Redesigning a nanobody against an Rrf2 family regulator

An aspartate on one of the target's helices stands out at this site, because the starting nanobody meets it with both an arginine side chain and a loop backbone. The target is an Rrf2 family transcriptional regulator, possibly a single domain of it, from an unclassified Candidatus Riflebacteria organism. Every structure and verdict here comes from computation, and no affinity has been measured.

Target: MFMKISTRSRYGLRIMVELAQNAGKGLISAETIAKKQEISEKYIHLLVGPLISAGLVRAVRGAQGGYEIARSSDNISALDVIAAIEGKTEPAPCLGQKFTCSRETDCATQDLWKTLASAVDNVLADCTLTSLMYRHRSKQEAAITYQI

Starting nanobody: EVQLVESGGGLVQPGGSLRLSCAASGVTSDRNRMGWFRQAPGKGREFVATHLRLPGSERTNYADSVKGRFTISRDNAGNSVYLQMNSLRAEDTAVYYCLFQSIGYGGGGNSYVYWGQGTQVTVSS

Modelled complex:
């Protein structure tokens, strides 16, 4: 099984990084996020719903309303954001893929795929929004240094 | 269908302790996040603590305001989450909501979020 990161998940991560960068500076509007991240305002409204439902974003209504990060960027991982965007907020009768070996005919290769899946999960779970912010800043600083 | 039943709320004096419980029924996966958020009157819902369980891996996170005072834990089966709240203060007064989130591989398409109905915690002299 090959994992793909959807356009929705990539944009969700960009929204969350923007909110993390704005933490402590008040609420930020969908219009401002749209300008900074070059994502349509309509698409931001589509994506913030799942993020709010998962407890990652807090929304305040009204003329002075907007969005803010609901948890410290140190406490939000890429796995959290992707899970919120890709999952449903409605009850689910079946959770995850059932890895049962009703026969032992393919258990050896199944262990390999389980190991790979766990490695992906751990990479995503260890990748905080804080680390994404610092990785971006480090690349910008390196580019500036080489120009001088 | 996942259903969440919260318990353990109540009235307690400052400096006291409470233990919140949230039992999840209908869980069929050992890949999930459970946790606690709270909402004080006139404020937004605030993160308190989470416990992420993945095969062979567990992670906890706390809001800075509760570190050292609150402890999140799970039973062995992972169907219940607990919040031990010590050294309670007036600002801990809130409705506490349980969160359950299933986690698909790589965060993919079987990730669902459930919220409890909330349990009241009141810290008052």
């Amino acid at each position: 099984m090959f994992m793909k990161i959807s356009t929705r998940s990539r944009y969700g991560l960009r929204i969350m990084v923007e909110l993390a960068q704005n933490a402590g500076k008040g609420l930020i509007s969908a219009e401002t996020i749209a300008k900074k991240q070059e994502i349509s305002e309509k698409y931001i409204h589509l994506l913030v719903g799942p993020l709010i439902s998962a407890g990652l974003v807090r929304a305040v209504r009204g003329a002075q309303g907007g969005y803010e990060i609901a948890r410290s960027s140190d406490n939000i991982s890429a796995l959290d954001v992707i899970a919120a965007i890709e999952g449903k907020t409605e009850p689910a009768p079946c959770l995850g893929q059932k890895f049962t070996c009703s026969r032992e005919t393919d258990c050896a290769t199944q262990d390999l795929w389980k190991t790979l899946a766990s490695a992906v999960d751990n990479v995503l779970a260890d990748c905080t929004l804080t680390s994404l912010m610092y990785r971006h800043r480090s690349k910008q600083e390196a580019a500036i240094t080489y120009q001088i | 269908e996942v259903q969440l039943v919260e318990s353990g709320g109540g009235l307690v004096q400052p400096g006291g302790s409470l233990r919140l419980s949230c039992a999840a029924s209908g869980v069929t996966s050992d890949r999930n996040r459970m946790g606690w958020f709270r909402q004080a009157p006139g404020k937004g819902r605030e993160f308190v603590a989470t416990h992420l369980r993945l095969p062979g891996s567990e992670r906890t996170n706390y809001a800075d305001s509760v570190k050292g005072r609150f402890t999140i834990s799970r039973d062995n089966a992972g169907n219940s989450v607990y919040l031990q709240m010590n050294s309670l203060r007036a600002e801990d007064t809130a409705v506490y909501y349980c969160l359950f989130q299933s986690i698909g591989y790589g965060g993919g398409g079987n990730s669902y979020v459930y919220w409890g109905q909330g349990t009241q915690v009141t810290v008052s002299s």

Numbering runs sequentially along each chain and follows no antibody scheme. Replacements are always in the binder, and each design is compared with the working design, the best so far, which at first is the starting nanobody.

Design 1 makes G107Y and Y112L in CDR3. G107 grazes target L79, I82, A83 and E86, and Y112 rests on target K88. Is this variant predicted to bind more weakly or more strongly?

Result: More weakly, the prediction says. Y107 reaches target M3, K4, I5, V120 and L124 and forms a backbone hydrogen bond to D121, the helix aspartate. L112 keeps target K88, while binder I103 loses target L79. These mostly added contacts do not explain the decline.

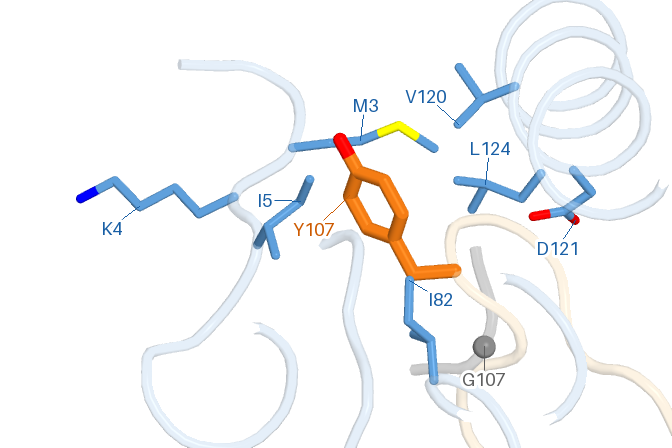
G107Y near target M3, I5 and D121, with the old side chain gray, the new one orange and target residues blue. In every panel, a dashed line is a polar contact in that particular model; the text counts only contacts that most of the models share.

Design 2 combines R31Y in CDR1, R59M in CDR2 and Y105I in CDR3. The arginines form salt bridges with target D121 and D126, respectively, and Y105 lies against target A117. Is it predicted to strengthen or weaken binding?

Result: Predicted to weaken it greatly, with no reliable binding position. Removing two positive charges opposite aspartates is a plausible cause, though Y105I may contribute.

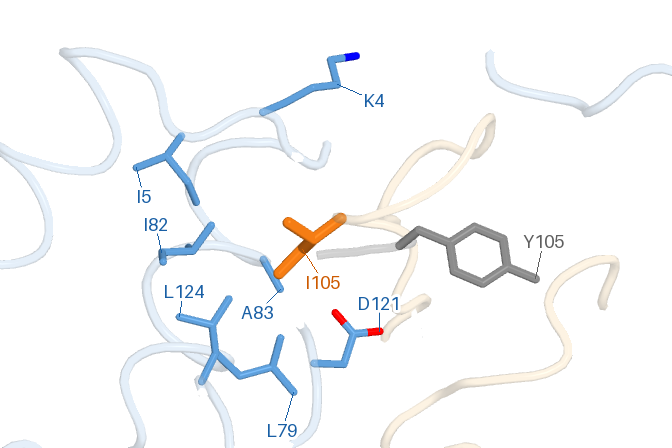
Y105I with target L79, I82 and D121.

Design 3 makes F100M, S111P and Y112T in CDR3. F100 has no stable contact, S111 rests on target A83 and pairs backbones with target K88, and Y112 also touches that lysine. Can you tell whether predicted affinity improves?

Result: No, predicted affinity drops sharply, and the complex cannot be modelled with confidence. Proline lacks a backbone NH and restricts the loop, which could disrupt the pairing.

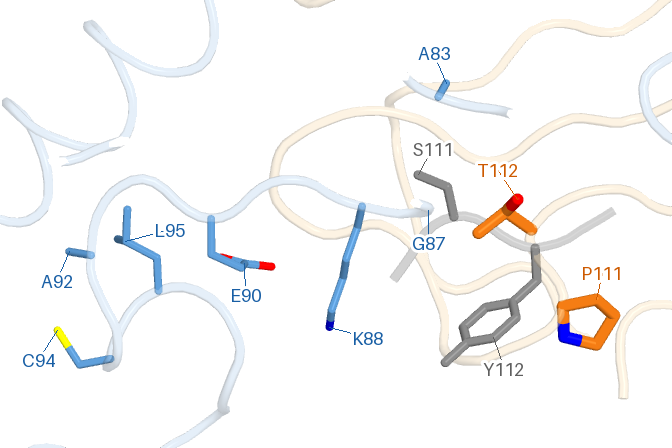
Y112T and S111P with target A83, G87 and K88.

Design 4 has S29G in CDR1 with G106V and G109D in CDR3. S29 makes no lasting contact, G106 bonds through its backbone to target D121, and G109 brushes target E86. Would predicted binding be weaker or stronger?

Result: Expected to be much weaker, as no dependable pose emerges. Valine may hinder a turn that glycine allows, and aspartate may repel target E86.

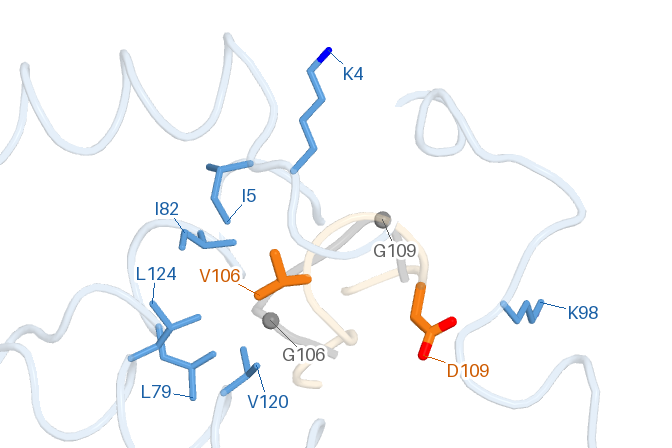
G106V and G109D with target K4, L79 and K98.

Design 5 makes T28Q in CDR1 with F100V and Q101I in CDR3. Of the three, only Q101 reaches the target, lightly, at D80, A83 and A84. Is this expected to strengthen or weaken binding?

Result: Predicted to strengthen it, so this becomes the working design. I101 just touches target A54, while Q28 and V100 make no steady contact. Binder Y105 gains target K114, G107 bonds to target D121, and R59 trades a hydrogen bond with target N122 for one with the A125 backbone. Binder Y62 loses its bond to target N75. The benefit may be indirect, through loop shape.

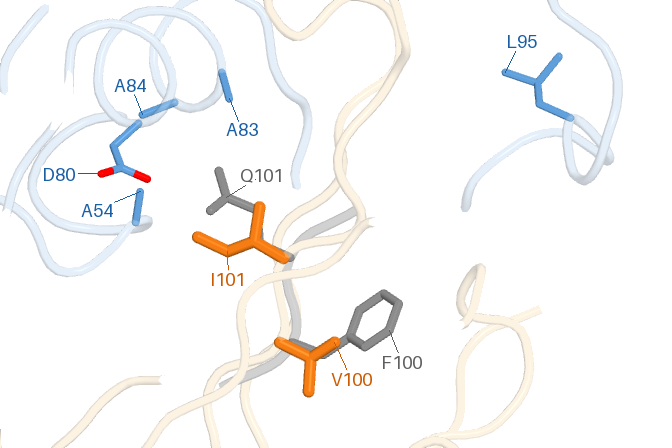
Q101I and F100V with target A54, D80 and A83.

Design 6 makes I101W, G108R and V113W in CDR3. I101 and V113 touch target A54, V113 also pairs backbones with target K88, and G108 skims target residues including A83 and E86. Does computed affinity improve?

Result: No, predicted affinity falls steeply. Both tryptophans pack against target A54 and R108 finds no steady partner. The binder shifts, losing the three contacts gained in design 5, which suggests that the rings are too bulky here.

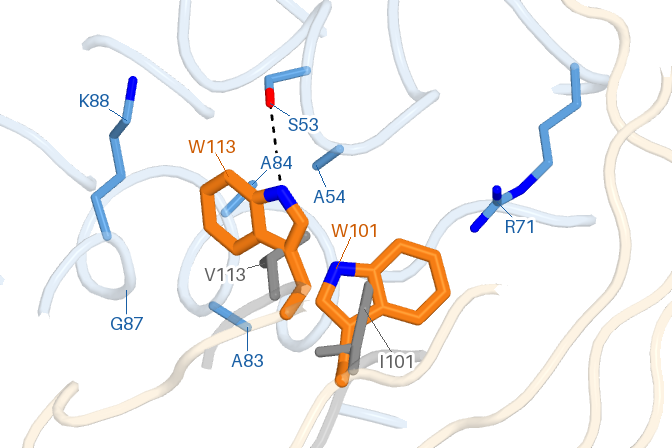
V113W and I101W with target S53, A54 and K88.

Design 7 makes G107V, G108R and N110G in CDR3. G107 has its backbone bond to target D121, G108 makes only glancing contacts, and N110 has no steady partner. Is the variant expected to bind more weakly or more strongly?

Result: More strongly, as modelled, and all three replacements are kept. V107 packs against target M3 and I5, R108 brushes the target's N-terminus, and G110 grazes target A83, E86 and G87. Binder S111 gains two hydrogen bonds to the target A83 backbone, while V113 loses its pairing with target K88. Hydrophobic packing and a more flexible position 110 may together reseat the loop.

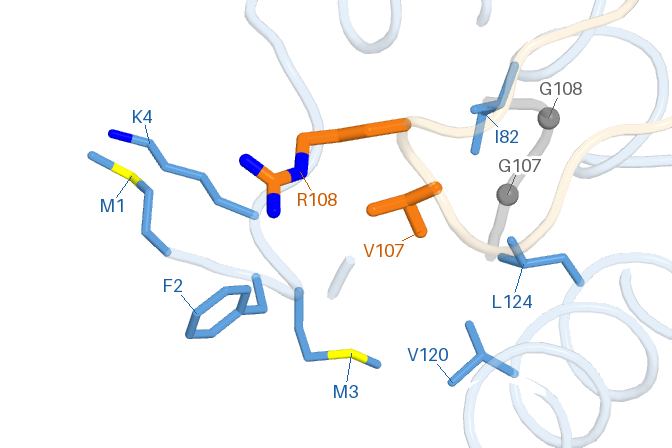
G107V and G108R with target M1, F2 and M3.

Design 8 pairs R59N with Y105N. R59 bridges to target D126 and bonds to the A125 backbone, and Y105 covers target K114 and A117. Is binding predicted to strengthen or weaken?

Result: Predicted to weaken considerably. N59 has no stable contact and N105 keeps only target K114. Asparagine probably supplies neither arginine's reach and charge nor tyrosine's broad surface.

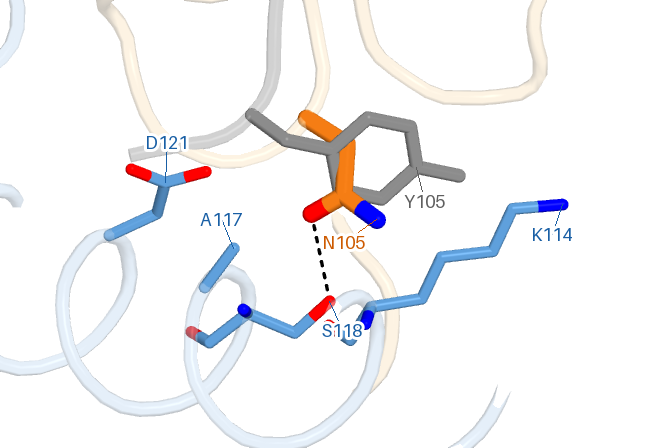
Y105N with target K114, A117 and D121.

Design 9 makes R53S in CDR2 with G110N and V113T in CDR3. Binder R53 has no steady contact, G110 skims target A83, E86 and G87, and V113 rests on target A54. Could you say whether modelled affinity improves?

Result: No, predicted affinity drops. Binder S53 has no partner and N110 barely reaches the target. T113 pairs backbones with target K88 but leaves A54, and S111 loses both bonds to target A83. The loop seems to return to its earlier arrangement.

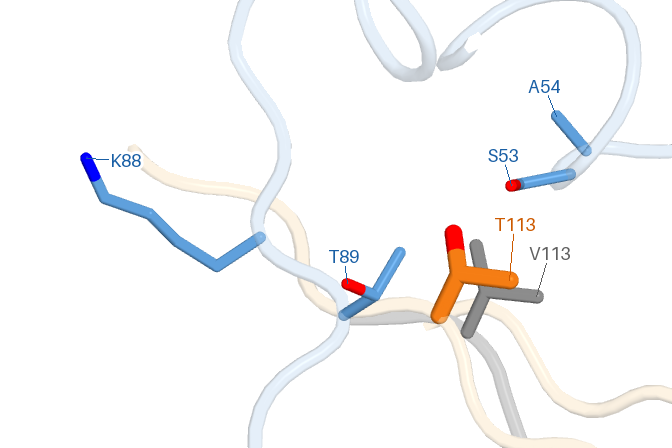
V113T with target S53, A54 and K88.

Design 10 makes R108G, G110N and Y112A. R108 and G110 touch the target only lightly, while Y112 now lies against target E90, P91 and A92. Would computed binding be weaker or stronger?

Result: Expected to be weaker. All three new residues make only faint contacts, and S111 again loses its bonds to target A83. Designs 9 and 10 share G110N, which suggests that glycine there helps those bonds form.

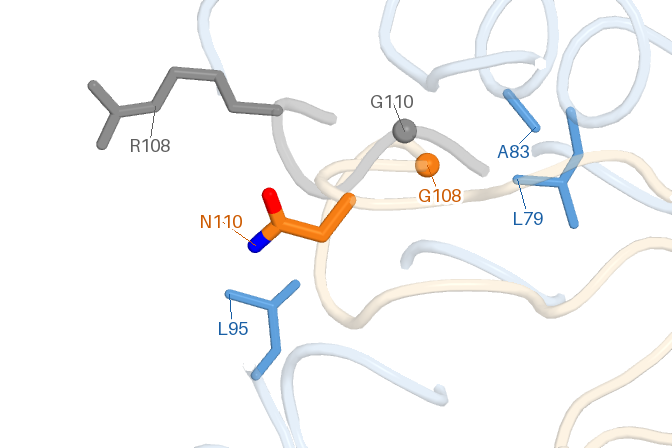
R108G and G110N with target L79, A83 and L95, the old binder overlaid on the new pose.

Design 11 makes V107R and Y112K. V107 sits against target M3 and I5, and Y112 against target E90 to A92. Is this expected to strengthen or weaken binding?

Result: Predicted to weaken it. The binder moves, R107 only grazes target E90 and P91, and K112 has no lasting contact. A charged side chain probably suits the nonpolar patch poorly.

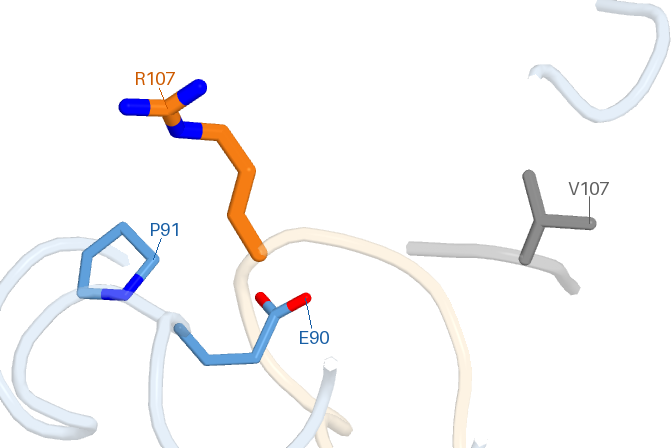
V107R with target E90 and P91, the old binder overlaid on the new pose.

Design 12 makes V27I in CDR1, S57R in CDR2 and S111K in CDR3. V27 has no steady contact, S57 brushes target N122, and S111 bonds twice to the target A83 backbone. Does predicted affinity improve?

Result: No, predicted affinity drops greatly, and no convincing pose is found. Lysine may be too long for serine's close fit, although the other replacements could share the blame.

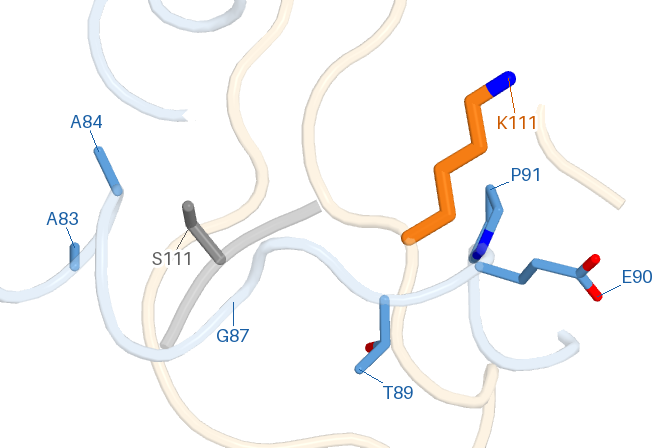
S111K with target A83, A84 and G87, the variant overlaid on the earlier pose.

Design 13 makes R33W in CDR1 and R108K in CDR3. R33 forms a salt bridge with target D80 despite the like charge of target R71 nearby, and R108 grazes target M1, F2 and E86. Is the variant predicted to bind more weakly or more strongly?

Result: Far more weakly, by the prediction, with no trustworthy placement. Since R108K keeps its charge, the likelier cause is exchanging the salt bridge for a bulky ring.

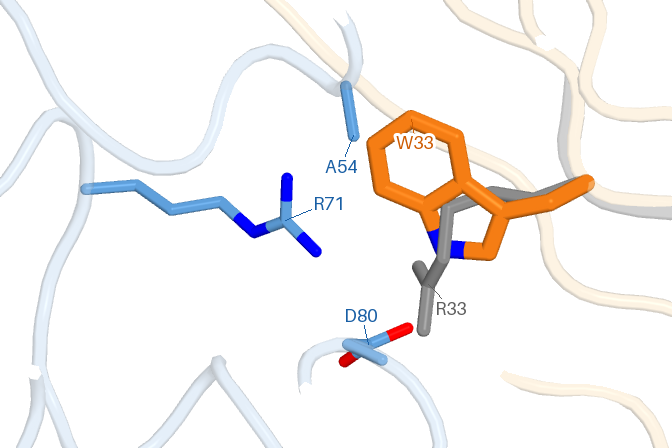
R33W with target A54, R71 and D80, the variant overlaid on the earlier pose.

Design 14 makes I103F and Y112N in CDR3. I103 currently has no stable contact, and Y112 covers target E90 to A92. Is binding predicted to strengthen or weaken?

Result: Predicted to strengthen, making this the working design. F103 packs against target L79 and A83. N112 rests on target K88 and hydrogen bonds to both the side chain and backbone of T89, while binder S111 adds a backbone bond to target G87. The ring probably fills a nonpolar gap as the amide secures the neighbouring loop, but their contributions cannot be separated.

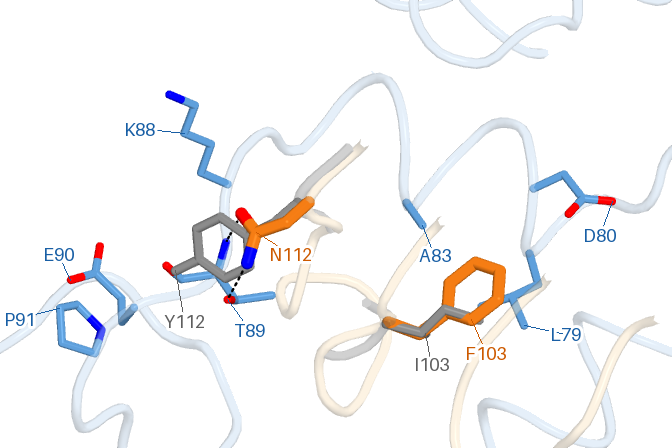
Y112N and I103F with target L79, A83 and T89.

Design 15 makes I101Q and S111V. I101 packs against target A54, and S111 bonds to the backbones of target A83 and G87. Can you tell whether computed affinity improves?

Result: No, predicted affinity falls sharply. Q101 bonds to the target A54 backbone, but V111 keeps just one bond to A83 and none to G87. Binder F37 and N61 also lose contacts. Serine's small size and hydroxyl probably matter, as may the packing at 101.

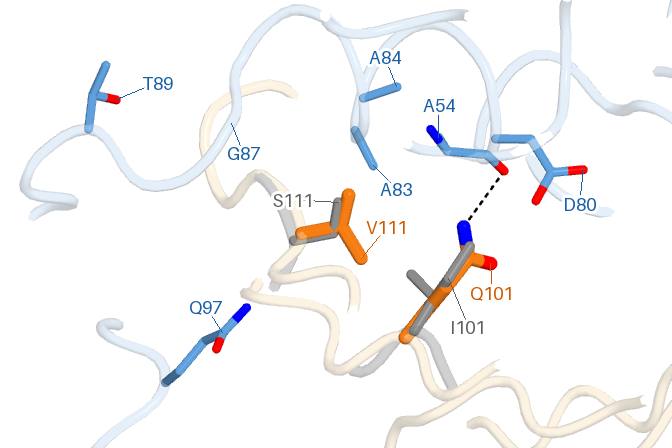
S111V and I101Q with target A54, A83 and G87.

Design 16 makes G106A and V107I. G106 bonds to target D121, and V107 now packs along target F2 to I5. Would modelled binding be weaker or stronger?

Result: Expected to be weaker. A106 loses the bond and merely brushes target A117, while I107 turns to target I82 and L124. One extra carbon at each position seems enough to rearrange the loop tip.

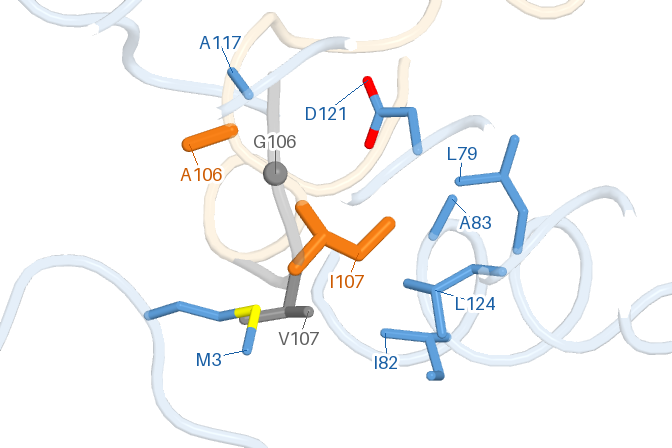
V107I and G106A with target M3, I82 and D121.

Design 17 makes L54Q in CDR2 with S102I and R108I in CDR3. L54 skims target L79, D121, N122 and A125, and S102 grazes target T89. R108 now bonds to the target K4 backbone and rests on S6. Is this expected to strengthen or weaken binding?

Result: Predicted to weaken it greatly. Q54 and I108 barely reach the target and I102 has no steady contact. Binder R31 loses its salt bridge with target D121. That loss and the missing bond at 108 may account for the fall.

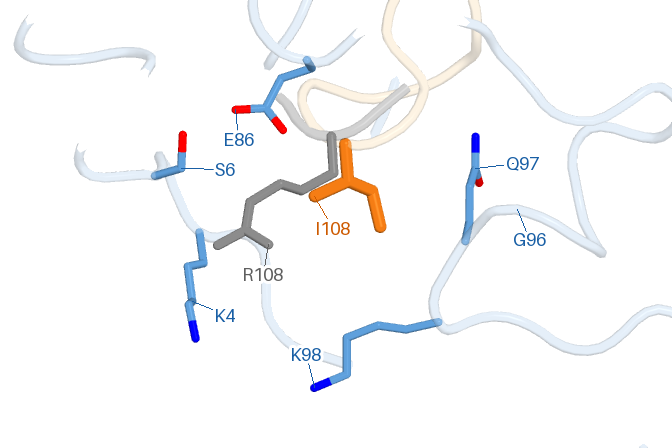
R108I with target K4, S6 and K98.

The best design overall is design 14, carrying T28Q, F100V, Q101I, I103F, G107V, G108R, N110G and Y112N. Its modelled interface is confident, and it is predicted to bind far better than the start.

Final nanobody: EVQLVESGGGLVQPGGSLRLSCAASGVQSDRNRMGWFRQAPGKGREFVATHLRLPGSERTNYADSVKGRFTISRDNAGNSVYLQMNSLRAEDTAVYYCLVISFGYGVRGGSNVYWGQGTQVTVSS

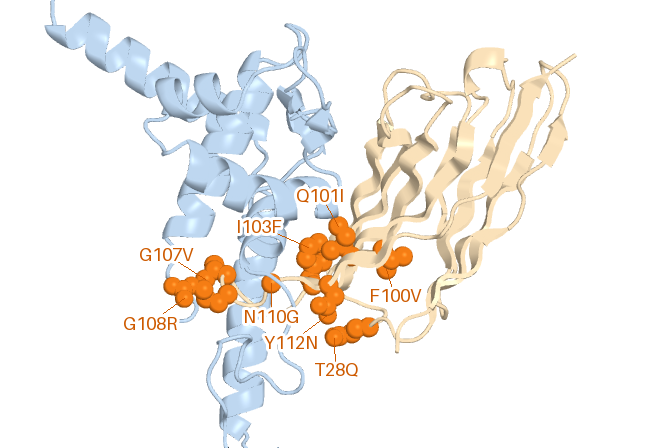
The final complex, with the target pale blue, the binder pale orange and side chains that differ from the start as orange spheres.

Because every design changes several residues, the lessons for single positions are inferences. The predictions favor binder arginines at 31, 33 and 59, facing target D121, D80 and D126. They favor moderate nonpolar side chains at 101 and 113 against target A54, phenylalanine at 103 over target L79 and A83, and tyrosine at 105 over target K114 and A117. Valine at 107 and arginine at 108 suit the target's N-terminal stretch, while serine at 111 and asparagine at 112 supply hydrogen bonds to target A83, G87 and T89. The models also favor keeping glycine at 106 and 110, and they disfavor removing the salt bridges, crowding target A54 with tryptophans, putting charge at 107 or replacing the serine at 111.